# Designing a minibinder against the toxin RelE

The target is the addiction module toxin RelE, from the Bacteroidota/Chlorobiota group: MGHGRKPLYFHPSCEKDYKALSDDVQADAGYNLDLVQQGKAPEVSFGPLHSLGSGVMELRLDEDTDTYRVVYVAKFSEAVFVLDAFKKKSPTGSRFPKNITERIRQRYEQARRMNEQLSK

The starting binder has 86 residues: MVSEKELKELKKILRKIAEENWDESKGGYNDDFPARLAKAAQEKFGLSDNDFEELWFALSVLQKRGKSAEEMIKFAARFVKRKLNQ

Every structure and outcome here is computed; nothing is measured.

The site on the target spans strand residues Y9, F10 and F81, loop residue H11, helical P12, S13 and E15, and a helical face from Q106 to L118. The binder meets it mainly with helix 3. Swaps always name binder residues, and the starting design is the first lead.

## A35K, K74D, F75L and R82M

A35 in helix 2 and K74 and F75 in helix 4 make no steady target contact; R82 grazes target Q117. Is this candidate stronger or weaker?

Prediction: Stronger, it seems, and it becomes the current lead.

None of the new side chains steadily touches the target, so contacts do not explain the gain.

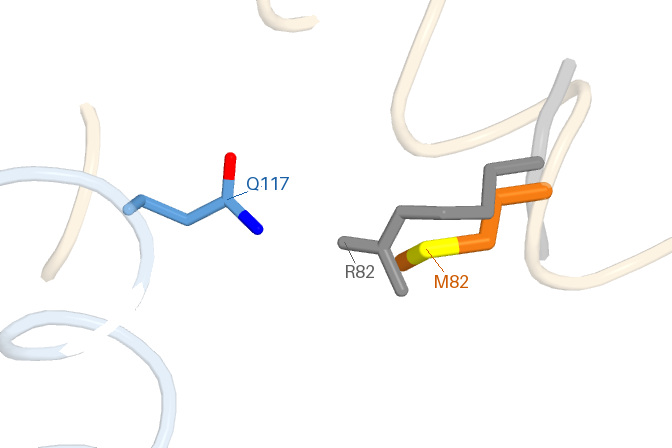
R82M near target Q117, with the old side chain gray, the new one orange and target residues blue. Only one of the repeated predictions is pictured each time, with dashes for its possible hydrogen bonds; a bond that most other predictions lack is treated as absent in the text.

## E53Y, E54A and F57Y

In helix 3, E53 brushes target H11, S13 and Q110, while E54 forms a salt bridge with target R113. F57 nestles among target H11, P12, F81, Q110, A111 and M114. Is binding increased, decreased or unchanged?

Prediction: Greatly decreased.

No reliable pose emerges. Alanine cannot form the salt bridge, and tyrosine at 57 may push a hydroxyl into a largely nonpolar pocket.

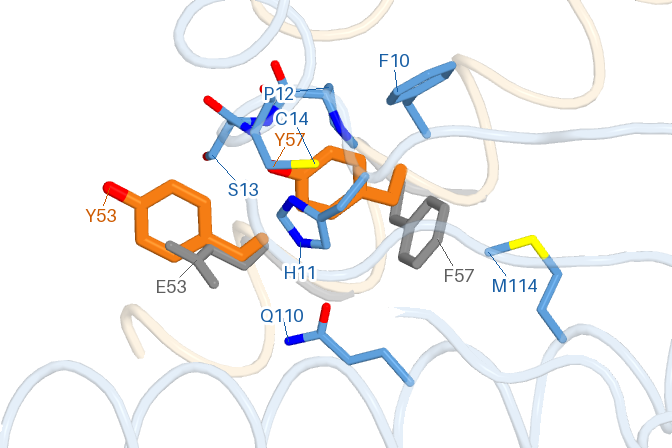
F57Y and E53Y overlaid on the lead's pose, near target H11, P12, S13 and Q110.

## N50I, K64R and R65V

Along helix 3, N50 hydrogen-bonds to target Q110, K64 pairs with target E15, and R65 lies against target Y9 and L118, hydrogen-bonding to Y9. Is this a poorer binder than the current lead?

Prediction: Yes, far poorer.

Its placement is uncertain. Isoleucine and valine side chains cannot make those hydrogen bonds, which may contribute.

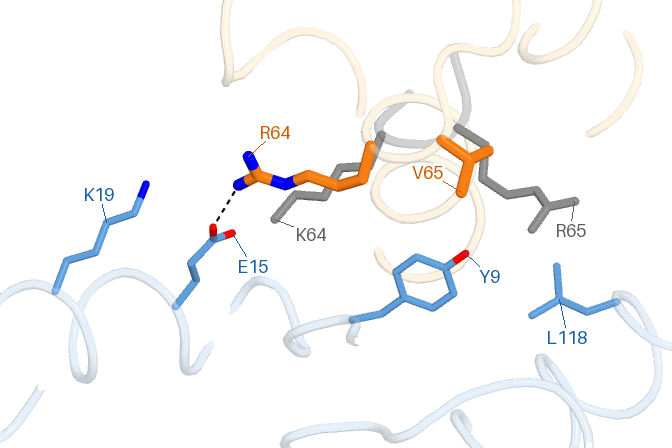
K64R and R65V near target Y9, E15 and L118.

## F57M, S60G and R65N

F57 fills its pocket, S60 skims target P12, and R65 rests on target Y9 and L118. What is the binding outcome?

Prediction: A large reduction.

M57 misses target F81 and M114, G60 has no steady contact, and N65 keeps the Y9 hydrogen bond without the packing. Binder K64 loses its salt bridge, though N50 gains a backbone hydrogen bond to target Q110. Thinner packing is a plausible cause.

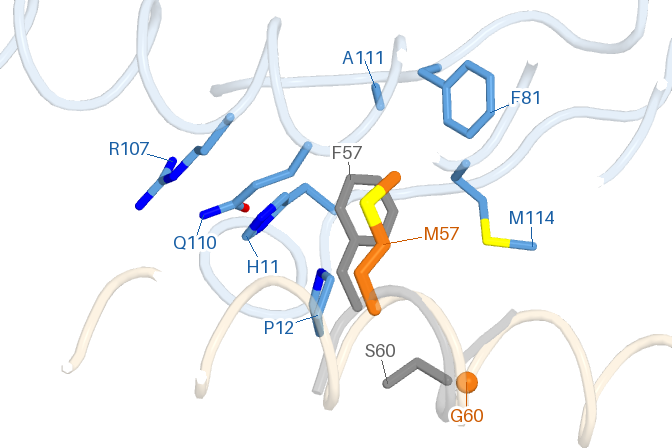
F57M and S60G near target P12, F81 and M114.

## N50R, A58E, V61A and K64R

N50 bonds to target Q110 and K64 to target E15. Between them, A58 grazes target M114, and V61 sits against target Y9 and M114. Stronger or weaker?

Prediction: Much weaker, it seems.

The complex has no dependable arrangement. Adding charge beside target M114 while shrinking valine may spoil a hydrophobic patch.

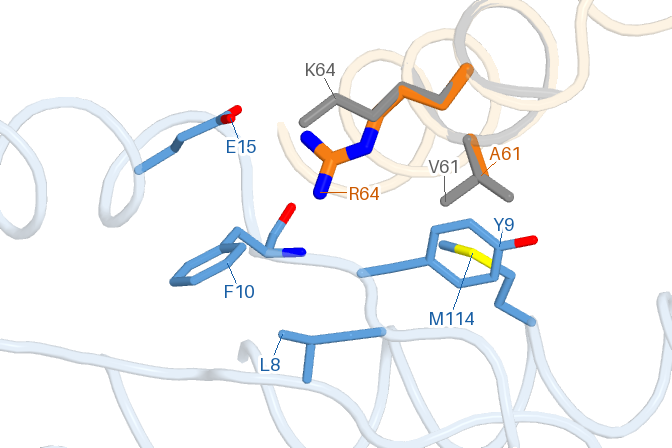
K64R and V61A overlaid on the lead's pose, near target Y9, E15 and M114.

## E53R, S60E and R65Q

E53 lightly touches target H11, S13 and Q110, S60 skims target P12, and R65 covers target Y9 and L118. Does binding rise, fall or hold?

Prediction: It falls sharply.

No convincing pose forms. Glutamate at 60 could be repelled by target E15, though the other swaps may matter as much.

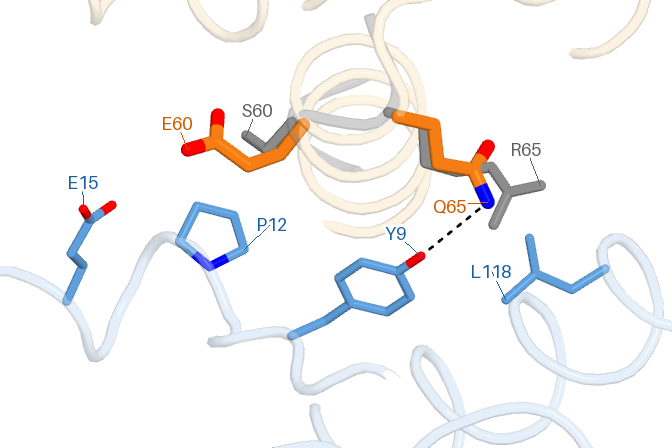
R65Q and S60E near target Y9, P12, E15 and L118.

## E53V and E54K

E53 lies near target H11 and S13, and E54 pairs with target R113. Does this candidate bind more poorly?

Prediction: Yes, much more poorly.

Its docking is unresolved. Lysine puts positive charge where an acid meets the target's arginine, probably turning attraction into repulsion.

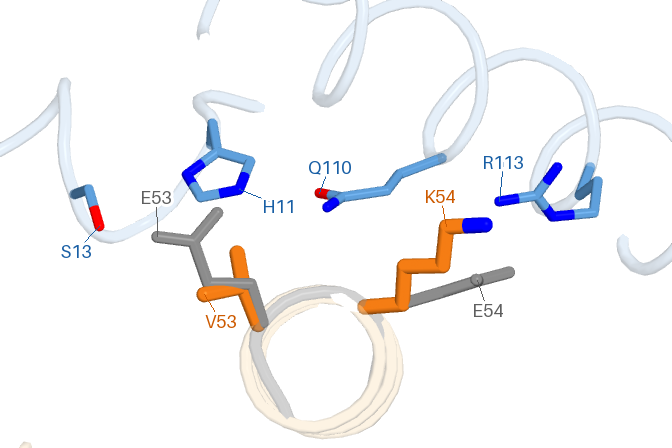
E53V and E54K overlaid on the lead's pose, near target H11, S13 and R113.

## L59G and S60T

In helix 3, L59 has no steady target contact, and S60 just reaches target P12. What happens to binding?

Prediction: An improvement, and both swaps enter the current lead.

G59 stays off the target and T60 still only grazes P12. In this model, binder E53 hydrogen-bonds to target S13 and A58 rests on target M114, so the helix may sit slightly differently.

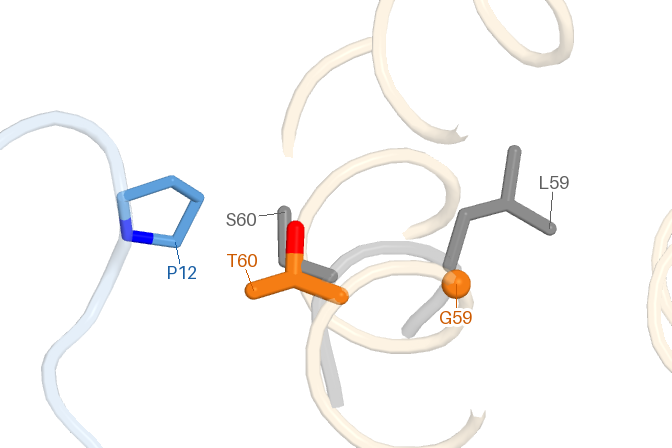
S60T and L59G near target P12.

## E53L and A58Q

E53 leans on target H11 and hydrogen-bonds to S13; A58 meets target M114. Is the candidate stronger or weaker?

Prediction: Far weaker, it seems.

No trustworthy pose appears. Leucine cannot accept the hydrogen bond, and glutamine may crowd the methionine.

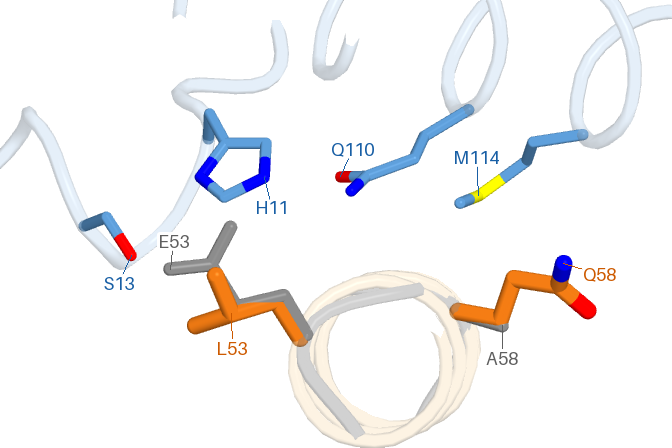
E53L and A58Q overlaid on the lead's pose, near target H11, S13 and M114.

## E53M and E54D

E53 engages target H11 and S13. E54 lies against target Q110 and pairs with R113. Is binding increased, decreased or unchanged?

Prediction: Greatly decreased.

M53 moves to target Q110, while D54 keeps only the salt bridge. Binder D31 gains a salt bridge to target K19, but N50 loses its hydrogen bond, and V61 and R65 leave target L118. Keeping the charge at 54 appears insufficient.

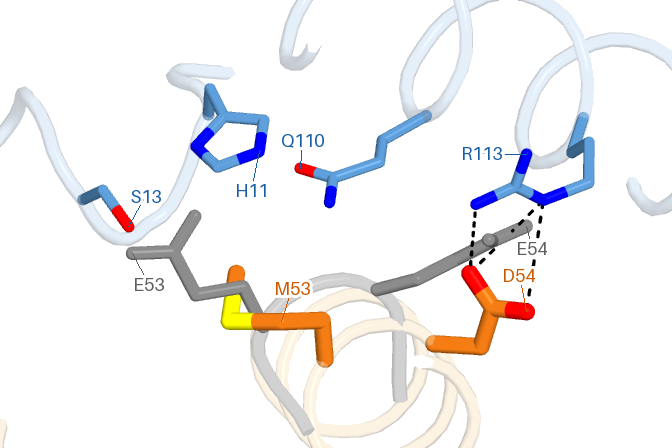
E53M and E54D near target H11, S13, Q110 and R113.

## I17V, F79L and Q86P

I17 in helix 1, F79 in helix 4 and terminal Q86 all lack steady target contacts. Is this a poorer binder?

Prediction: No, a better one, and it becomes the current lead.

L79 and L75 now rest against target Q117, and R78 hydrogen-bonds to it, although F57 loses target M114. V17 and P86 stay clear. The smaller leucine may let helix 4 approach, but no swap is tested alone.

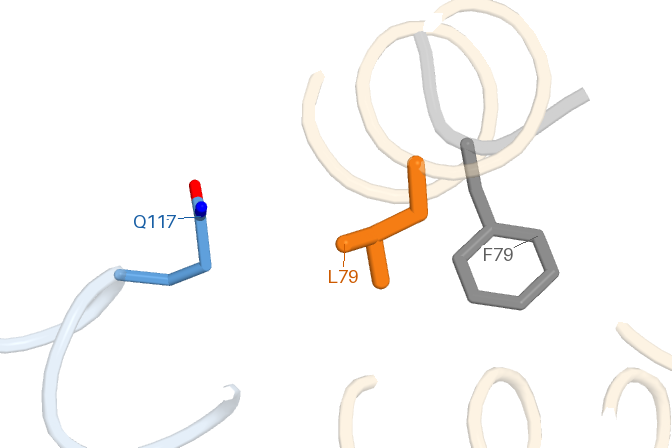
F79L beside target Q117.

## E53D and F57I

E53 holds target H11 and S13, while F57 sits among target H11, P12, F81, Q110 and A111. What is the binding outcome?

Prediction: A steep reduction.

The pose is unreliable. Aspartate may be too short for the hydrogen bond, and branched isoleucine may fit poorly where a flat ring lies.

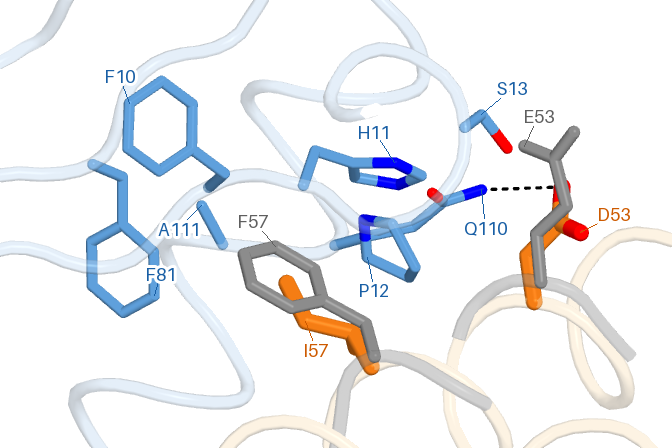
F57I and E53D near target H11, P12, S13 and F81.

## W22A and K83F

Loop residue W22 has no steady target contact, and K83 in helix 4 sits near the like-charged target R113. Stronger or weaker?

Prediction: Neither; it seems equivalent, so the current lead stays.

Neither new residue steadily touches the target, and R78 loses its hydrogen bond to target Q117. Any relief from repulsion may be small or offset.

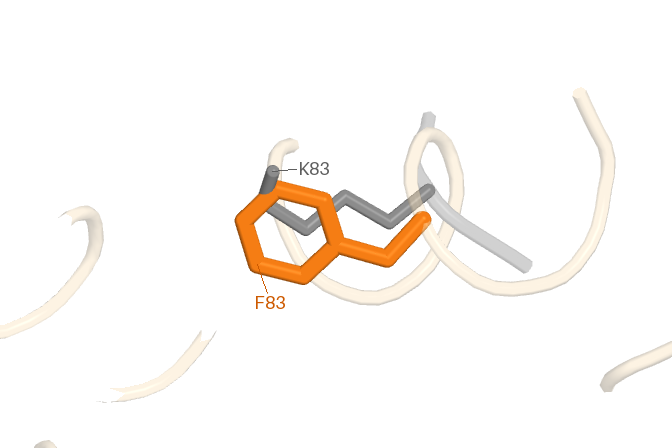
K83F, with no target residue close enough to draw.

## E53L, R65A, L75F and L79F

E53 contacts target H11 and S13, R65 covers target Y9 and L118, and both leucines meet target Q117. Does binding rise, fall or hold?

Prediction: It falls sharply.

L53 and A65 make only glancing contacts. F75 retains target Q117, but F79 does not. N50 and R78 lose their hydrogen bonds and W56 leaves target S13. These scattered losses probably outweigh L62's new contact with target M114.

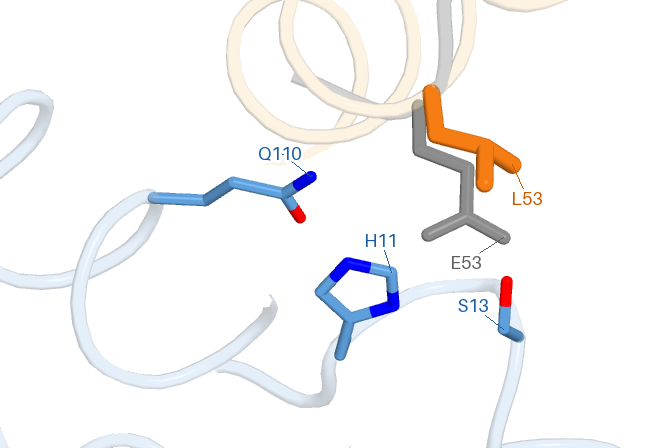
E53L near target H11, S13 and Q110.

## D32V and A58G

D32 in helix 2 makes no steady target contact, and A58 rests on target M114. Is this a poorer binder?

Prediction: No, about equivalent, and the current lead stays.

V32 remains clear and G58 just brushes M114. The alanine's methyl group seems dispensable here.

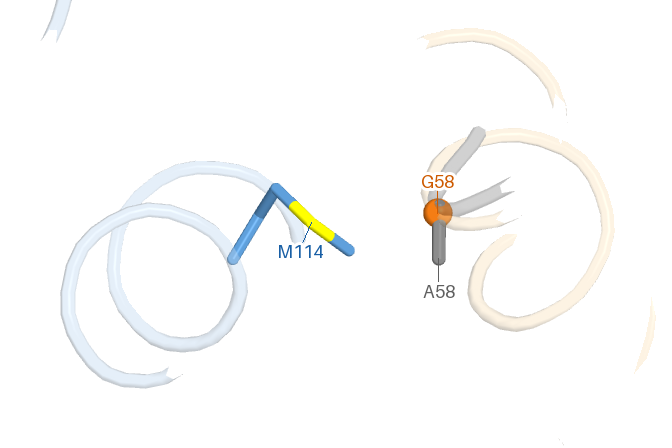
A58G beside target M114.

## K64R and L75K

K64 now lies against target Y9, and L75 against target Q117. What happens to binding?

Prediction: A large reduction.

R64 forms a salt bridge with target E15, and K75 hydrogen-bonds to target Q117, while R78 loses its own bond there. The new polar links may not repay the lost packing.

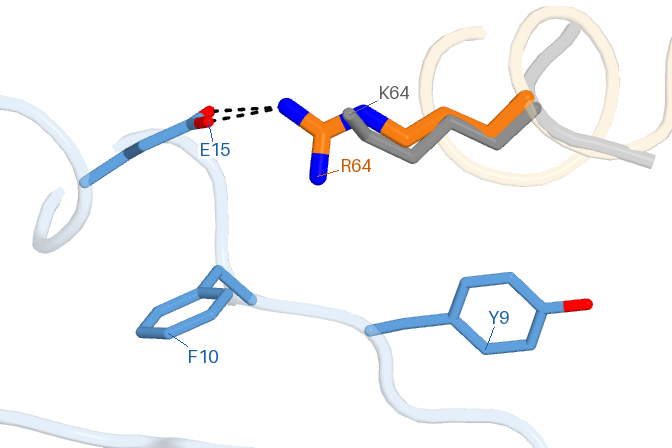
K64R near target Y9, F10 and E15.

## What this target wants

The best design carries I17V, A35K, L59G, S60T, K74D, F75L, F79L, R82M and Q86P: MVSEKELKELKKILRKVAEENWDESKGGYNDDFPKRLAKAAQEKFGLSDNDFEELWFAGTVLQKRGKSAEEMIDLAARLVKMKLNP

It is predicted to bind far better than the start, with a confidently modelled interface.

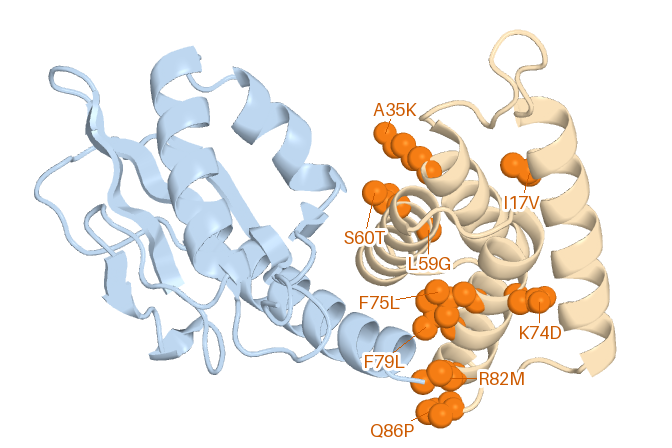
The final complex, with the target pale blue, the binder pale orange and side chains that differ from the start as orange spheres.

Because swaps come in groups, each position's role is an inference. The predictions favor keeping the contact face of helix 3: phenylalanine at 57 in the central pocket, glutamates at 53 and 54 for target S13 and R113, and asparagine at 50 for target Q110. V61, K64 and R65 supply nonpolar surface against target Y9, with V61 and R65 also reaching L118. W56, never swapped, covers target P12 and S13.

They also favor a small residue at 58, threonine at 60 alongside glycine at 59, and leucines at 75 and 79 that join R78 around target Q117. They disfavor combinations that replace the central phenylalanine or either glutamate, shorten R65, enlarge A58 or put arginine at 64, even when a swap looks conservative or adds a salt bridge.